# Nanobody design against a MarR family regulator

The target was a MarR family transcriptional regulator from Gammaproteobacteria.

Target sequence: MTDISAIETIRLLAHAVKKRLALQLEVEALGLVPMQVRLMKIIHRRSPCTALDIASFMQRDKAQITRLISGLLEQGLIEKHPNPKDKRSHFLLLTPEGDRIQESLSKLIGQAEQSMLEGIAKKDMQSFFTVTQKMLKNLEKDQ

Starting nanobody, numbered sequentially along the chain: QVQLVESGGGLVQPGRSLRLSCAASGYTISNKVMAWYRQAPGKQRELVASISGVGRARYADSVKGRFTISRDNGKNTVYLQMNSLKPEDTAVYYCNVALGEYWGQGTQVTVSS

Backbone model:
């Protein structure tokens, strides 16, 4: 076993999760990247929201979020609705097909998570969540 | 009941064309992301082409420029026009809605001299 590094372990785990999800043939047909999947979940949970709201929630720059949104629009997975308070912005909503796909992707992600957590006690998972939340807070101190 | 029925396969010589059809019943394909997949013997099923609900097509590199996916929502049907067929295109071809649960039996395409 090599040295245990928190950063290296996080990178390896994230890569394994991404690889597992990328092997799903039906996800490939969508041509979606993981950040677009997260974006659809945010739209589902926090509708109505604007591109600026999403950029804030995801802590990403608006230009990056706008490019991801364009891809979802081209797929017919989201649609724009007028924002009566600011005609230069639009609310984003999932289309009916976007809802179906978001629900199906959530199921696949849940199955991958169930597989990843197999054989891990609830106590260990509680410790994991506590430790990772503290790690996040530590990194935010330098912001 | 949802059914997706593929047809139009056959045995053809290299360089020829085939047009596959995927007729849907019990399910409306308009606004759906639809895709064609293929599986050769002993190989994993692979994506061939997809078409979004708004009509944007995507292709695997191996078929780009030779195959064309299209849809006719009035007929509730998706097509795959396959031109300049090669022996490596030999496979069972399937259509499905993206992230769909239902797989038909597919249609066999055999490209052989």
């Amino acid at each position: 076993m090599t040295d245990i590094s928190a950063i290296e372990t996080i990178r390896l785990l994230a890569h394994a999760v991404k690889k597992r999800l990328a092997l799903q043939l039906e996800v490939e047909a969508l041509g979606l990247v993981p950040m677009q999947v997260r974006l659809m979940k945010i739209i589902h949970r926090r509708s109505p929201c604007t591109a600026l709201d999403i950029a804030s929630f995801m802590q990403r720059d608006k230009a990056q979020i706008t490019r991801l949104i364009s891809g979802l629009l081209e797929q017919g997975l989201i649609e724009k609705h007028p924002n009566p308070k600011d005609k230069r912005s639009h609310f984003l909503l999932l289309t009916p097909e976007g809802d179906r796909i978001q629900e199906s992707l959530s199921k696949l992600i849940g199955q991958a998570e169930q597989s990843m957590l197999e054989g891990i006690a609830k106590k260990d998972m509680q410790s994991f969540f506590t430790v990772t939340q503290k790690m996040l807070k530590n990194l935010e101190k330098d912001q | 009941q949802v059914q997706l029925v593929e047809s139009g396969g056959g045995l053809v010589q290299p360089g020829r064309s085939l047009r596959l059809s995927c007729a849907a019943s019990g399910y409306t394909i308009s606004n759906k992301v639809m895709a064609w997949y293929r599986q050769a013997p002993g190989k994993q099923r692979e994506l061939v082409a997809s078409i979004s609900g708004v009509g944007r097509a995507r292709y695997a590199d191996s078929v780009k420029g030779r195959f064309t996916i299209s849809r006719d929502n009035g007929k509730n049907t998706v097509y795959l026009q396959m031109n300049s067929l090669k022996p490596e295109d030999t496979a069972v071809y399937y259509c499905n809605v993206a992230l769909g649960e239902y797989w038909g039996q597919g249609t066999q395409v055999t490209v052989s001299s």

All structures and binding outcomes here were computed, and none was measured in the lab.

## 1. L99W

In the starting binder, L99 of CDR3 packed against target E26, I101, S104 and L105. According to the prediction, L99W made the binder far worse at holding the target. The variant could not be placed with confidence. Tryptophan's double ring may have been too large for the space between these helical residues.

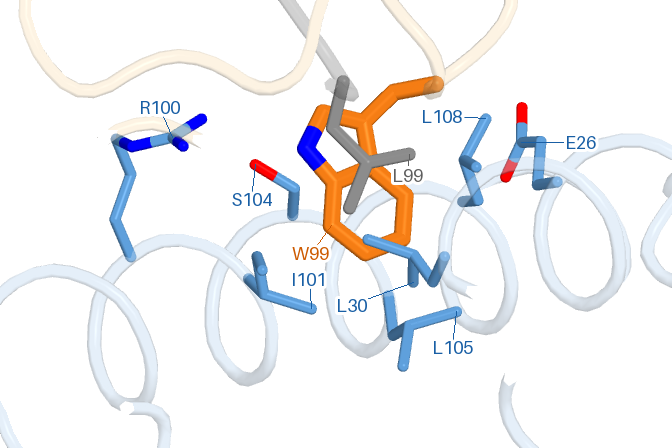
L99W near target E26, I101, S104 and L105, with the old side chain gray, the new one orange and the target's residues blue. In every panel, a dashed line is a polar contact in that particular model; the text counts only contacts that most of the models share.

## 2. L99N

L99N put a small amide in place of the same leucine, which lay against target I101 and L105. Carrying it, the binder was predicted to bind far worse than the working design, still the starting sequence. No reliable binding position emerged. A polar side chain was probably a poor partner for those hydrocarbon neighbors.

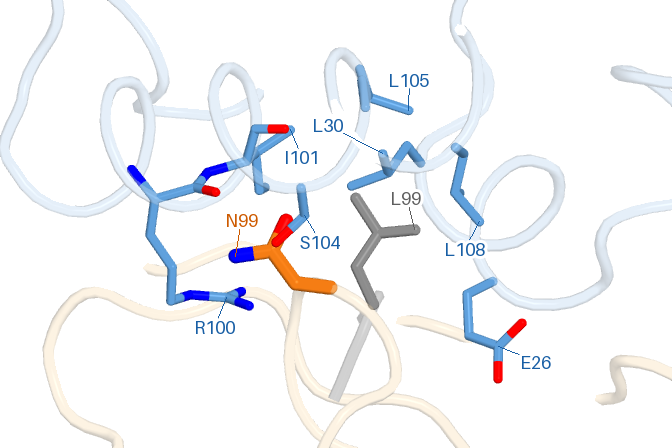
L99N laid onto the earlier design's pose, with target E26, I101, S104 and L105.

## 3. S50G+S52T+L99F

This variant changed L99 along with two CDR2 serines. Binder S50 had packed on target A29 and hydrogen-bonded to its backbone, while S52 had touched target Q75 and bonded to the backbone of E74. With S50G+S52T+L99F present, the modelled hold loosened sharply, and the placement was uncertain. Glycine lacks the hydroxyl of S50, which may have mattered, but the loss could not be assigned to any one substitution.

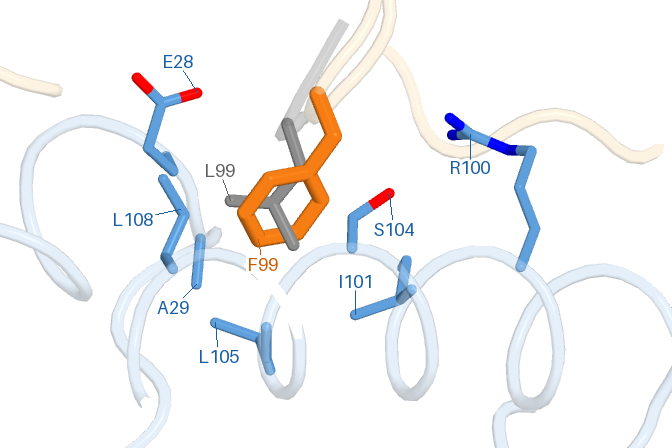
L99F with target R100, I101, S104 and L105.

## 4. G100R

Binder G100, in CDR3, only grazed target E26. The computed effect of G100R was strongly unfavorable for binding, and no dependable complex formed in the model. The contacts offered no explanation, though a long, positive side chain might have been repelled by the target's nearby R100.

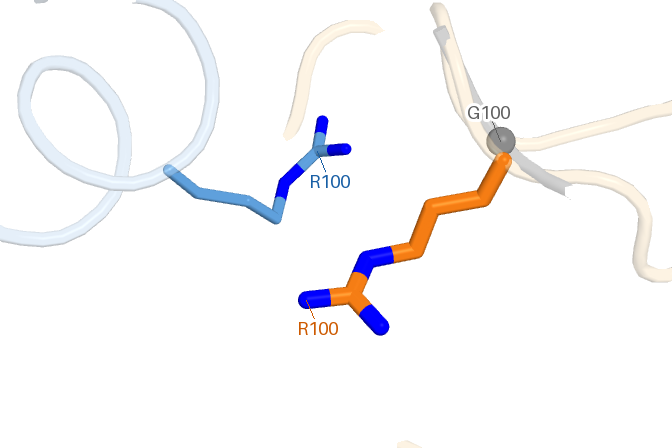
The binder's G100R beside the target's R100.

## 5. V54Y

Binder V54, in CDR2, rested against target E74, Q75 and G76, where a helix gives way to a loop. V54Y was predicted to make the binder worse at holding the target. The tyrosine touched only G76, which suggested that its large ring followed this surface less closely than a compact aliphatic group.

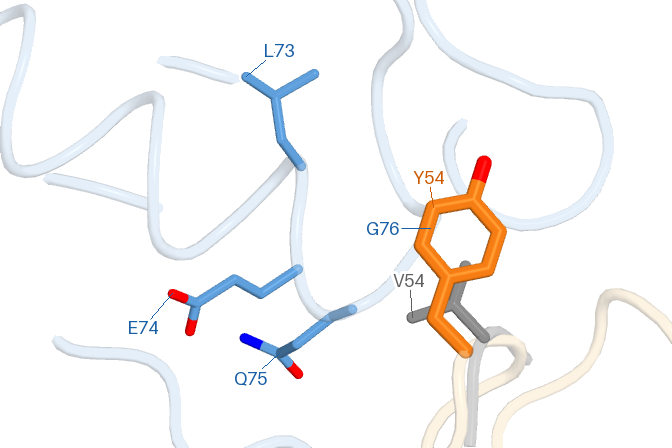
V54Y with target L73, E74, Q75 and G76.

## 6. L99P

L99P placed proline at the CDR3 position that packed on target E26, I101, S104 and L105. Carrying it, the binder was expected to bind worse than the working design. Its position on the target was unresolved. Proline has little reach, restricts the backbone and lacks an amide hydrogen, and any of these could have disturbed the loop's fit.

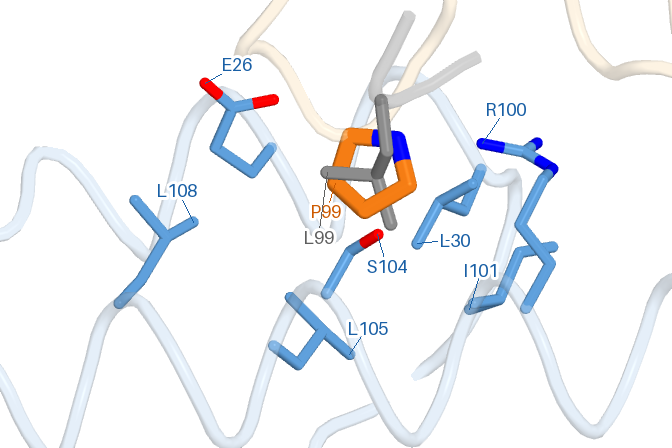
L99P with target E26, I101, S104 and L105.

## 7. K32R+V33A+R58N

In CDR1, binder K32 packed on target E97, while V33 packed on target L30 and made a backbone hydrogen bond to E97. Binder R58, in CDR2, lay against target G31. With K32R+V33A+R58N, the predicted hold became much looser, and the model gave no trustworthy arrangement. Trimming valine to alanine may have reduced hydrophobic contact with L30, but the three substitutions were not tested separately.

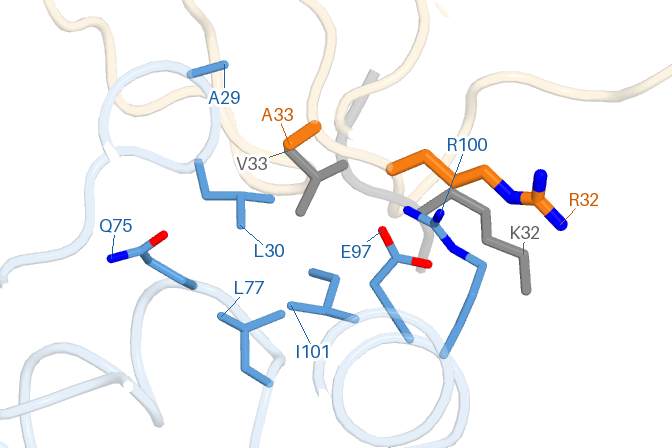
V33A and K32R with target L30, E97, R100 and I101.

## 8. A98M

Binder A98, in CDR3, touched target L30 and hydrogen-bonded through its backbone to target R100. The modelled effect of A98M was unfavorable for binding.

Methionine kept both interactions and reached target E26. Binder V33 also gained packing on target I101, binder V97 on target R100, and binder E101 formed a salt bridge with target K107. However, binder L47 and S50 lost their packing on target E28 and A29, respectively. The long side chain may have shifted the binder, disturbing a fit that the new contacts did not make up for.

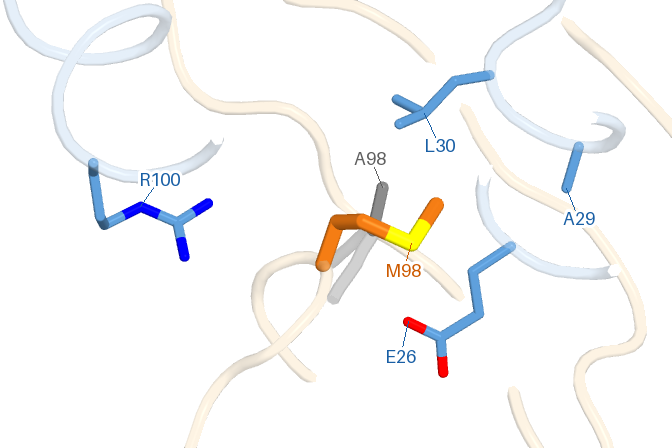
A98M with target E26, A29, L30 and R100.

## 9. A98V

A98V introduced a short, branched side chain where alanine had met target L30 and bonded through its backbone to target R100. According to the prediction, it made the binder better at holding the target, and this variant became the working design.

Valine preserved those interactions and added packing on target E26 and A29, with no losses elsewhere. It apparently filled space that alanine left empty, without the disruption seen with methionine.

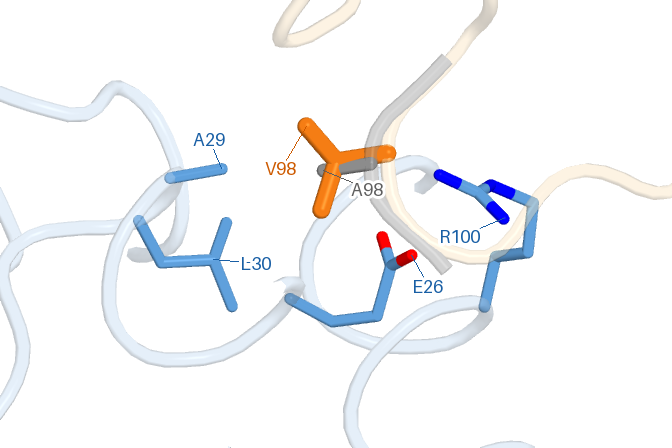
A98V with target E26, A29, L30 and R100.

## 10. V33Y+V97W+L99V

Binder V33 packed on target L30 and bonded to E97, while binder V97 scarcely reached target E97 and R100. L99 had its usual packing and now a backbone hydrogen bond to target E26. Carrying V33Y+V97W+L99V, the binder was predicted to bind far worse than the working design.

Y33 extended to target Q75, L77 and I101 and added hydrogen bonds to Q75 and the L30 backbone. W97 packed on target R100. However, V99 fell short of target I101 and L105, and binder S52 lost its packing on Q75. Losing the hydrophobic contacts at position 99 was a plausible cause, although the two new rings could also have contributed.

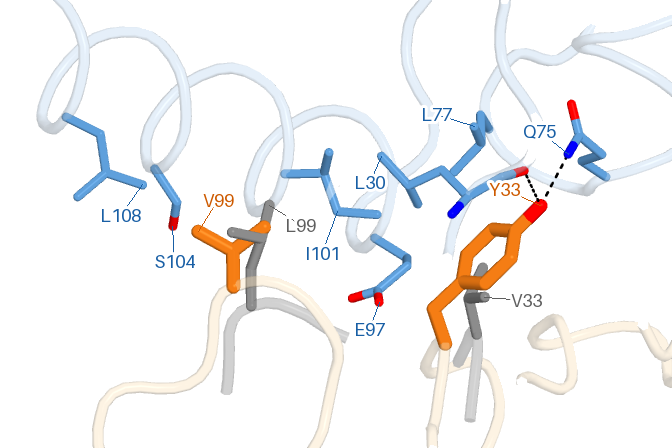
V33Y and L99V with target L30, Q75, L77, I101 and S104.

## 11. V54T

In the working design, binder V54 packed on target E74. With V54T, which exchanged a methyl group for a hydroxyl, the computed hold loosened. Threonine hydrogen-bonded to the E74 backbone, but the packing there disappeared, as did that of binder S52 on target Q75. A polar group must give up water to make such a bond, and the bond may have been worth less than the nonpolar contact it replaced.

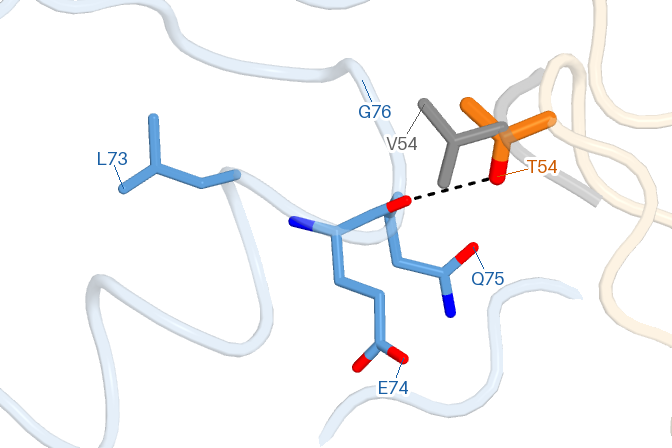
V54T with target L73, E74, Q75 and G76.

## 12. V33F+R56K+G100N

Binder V33 packed on target L30 and made its backbone bond to E97. R56, in CDR2, packed on target E74 and formed a salt bridge with it, and binder G100 just brushed target R100. The predicted effect of V33F+R56K+G100N was favorable for binding, and all three substitutions joined A98V in the working design.

F33 kept the valine's interactions and spread onto target Q75, L77 and I101. K56 retained the salt bridge but not the packing, and N100 made only marginal contact with target E26. Binder R45 gained packing on target L25, while Y37 and L99 lost their hydrogen bonds to E26. The phenyl ring's reach across a largely hydrophobic patch was a likely benefit, but no variant isolated it, and tyrosine had made similar contacts in a combination that fared badly.

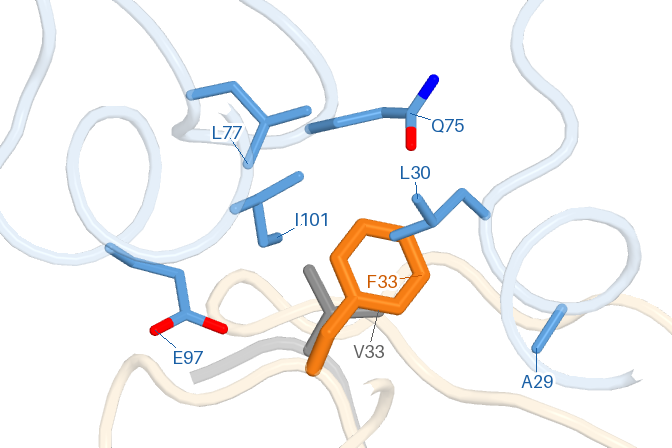
V33F with target L30, Q75, L77, E97 and I101.

## 13. F33R+S52W+G53D

Binder F33 covered target L30, Q75, L77 and I101. In CDR2, S52 packed on target Q75 and G53 lay at the edge of contact with it. According to the prediction, F33R+S52W+G53D made the binder far worse at holding the target, and no convincing complex resulted. Arginine brought charge to a hydrophobic patch, tryptophan added bulk beside Q75, and aspartate put a negative charge near target E74. Any of these could have been responsible.

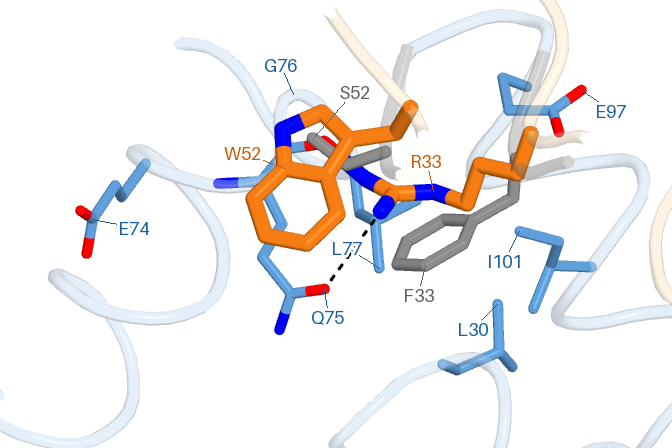
F33R and S52W with target L30, E74, Q75, L77 and I101.

## 14. T28D

Binder T28, in CDR1, had no consistent contact with the target. Carrying T28D, the binder was expected to bind about as well as the working design, which was retained. Aspartate also stayed clear of the target, probably explaining why its charge mattered little. Binder L99 regained its backbone bond to target E26 without evident benefit.

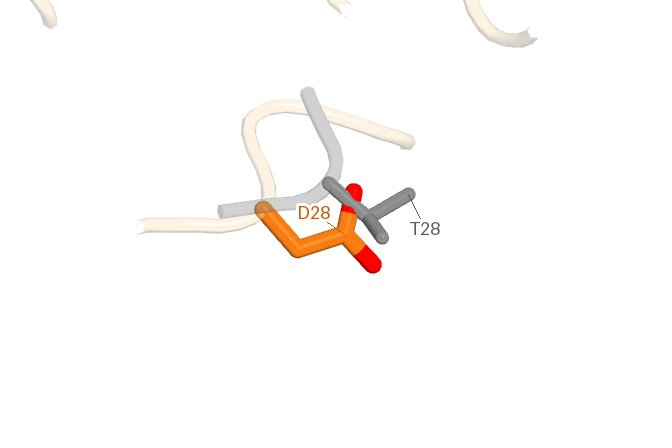
T28D, with no target residue close enough to be drawn.

## 15. S50Y

Binder S50 sat against target A29 and hydrogen-bonded to its backbone. With S50Y present, the modelled hold loosened greatly. Tyrosine still packed on A29, but its hydrogen bond went to the backbone of target L30. Binder F33 gained packing on target E97, and S52 lost its packing on Q75. The ring was probably too bulky for a position so close to the target's main chain.

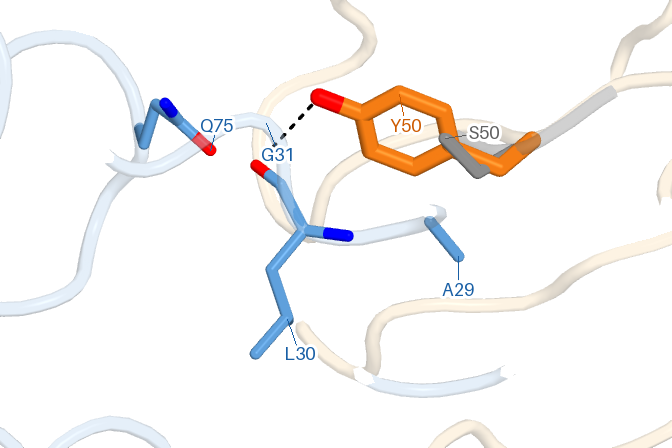
S50Y with target A29, L30, G31 and Q75.

## 16. V54I

Binder V54 now packed on target Q75 and G76. The computed effect of V54I was roughly neutral for binding, and valine was kept. Isoleucine added packing on target E74, and binder Y37 and L99 recovered their hydrogen bonds to target E26. The position seemed to accept either branched hydrocarbon, with little to gain from the extra contacts.

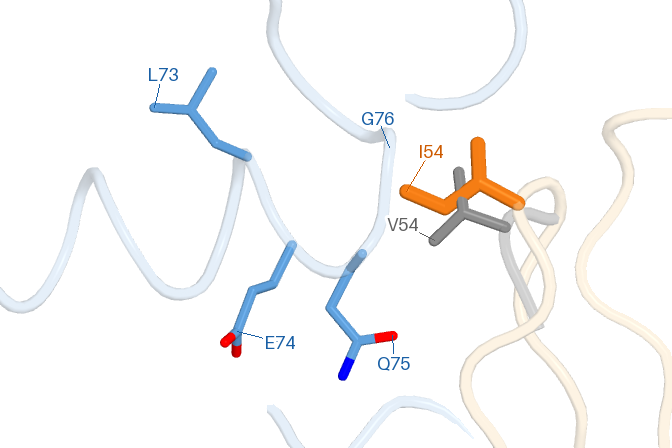
V54I with target L73, E74, Q75 and G76.

## 17. L99F

Binder L99 still packed on target E26, I101, S104 and L105. According to the prediction, L99F made the binder better at holding the target, and it entered the working design.

Phenylalanine kept all of the leucine's packing and also reached target L30. Binder K32 lost its packing on target E97, and F33 its packing on L77 and I101. A single nonpolar ring apparently filled this site more fully than leucine while avoiding tryptophan's bulk. The poor prediction for S50G+S52T+L99F may therefore have come from the serine substitutions, though L99F had also been tested there in a different background.

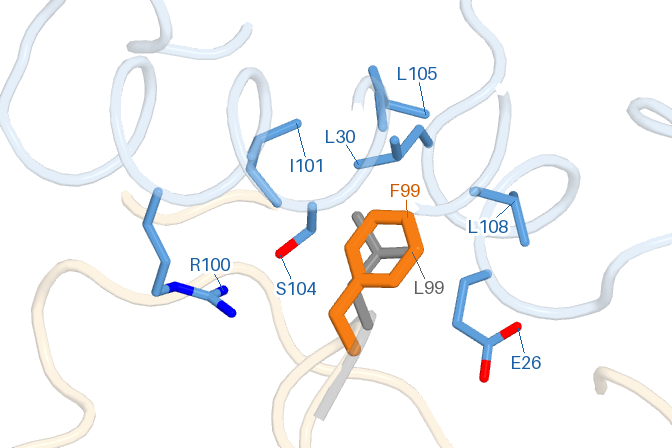
L99F with target E26, L30, I101, S104 and L105.

## The best design and what the target favored

The best design carried V33F+R56K+A98V+L99F+G100N. It was predicted to bind far better than the starting nanobody, with a confidently modelled interface.

Final sequence: QVQLVESGGGLVQPGRSLRLSCAASGYTISNKFMAWYRQAPGKQRELVASISGVGKARYADSVKGRFTISRDNGKNTVYLQMNSLKPEDTAVYYCNVVFNEYWGQGTQVTVSS

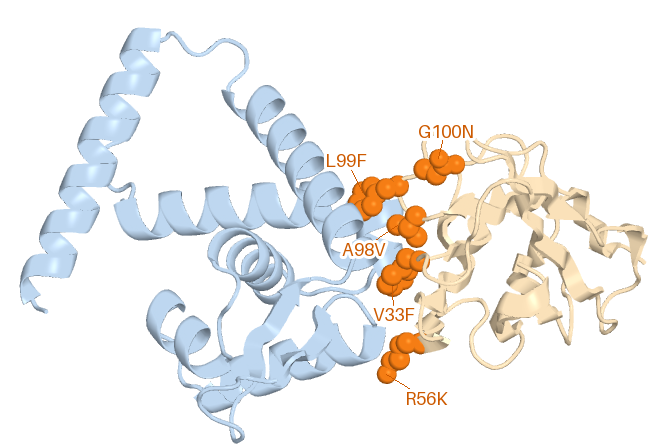
The whole final complex, with the target pale blue, the binder pale orange and the side chains that differ from the start as orange spheres.

The predictions favored closely sized hydrophobic side chains around target L30, I101 and L105. Binder position 98 did best with valine, and position 99 with phenylalanine, followed by leucine. These two positions held the only improvements traced to single substitutions. Phenylalanine at 33 completed the cluster around L30, although it was adopted as part of a combination.

Around that core, the favored design kept a small hydrogen-bonding serine at 50 against target A29, serine at 52 against Q75, and a branched hydrocarbon at 54 beside Q75 and G76. Binder K32 and K56 supplied positive charges for target E97 and E74, though K32 also lay near the like-charged target R100. Framework residues Y37, R45 and L47 covered target L25, E28 and A29, and binder R58 rested on target G31.

The predictions argued against tryptophan, asparagine or proline at binder position 99, methionine at 98, tyrosine at 50, tyrosine or threonine at 54, and arginine at 100. Added contacts tended not to help when they came at the expense of existing packing along the target's E28–A29 or E74–Q75 stretches.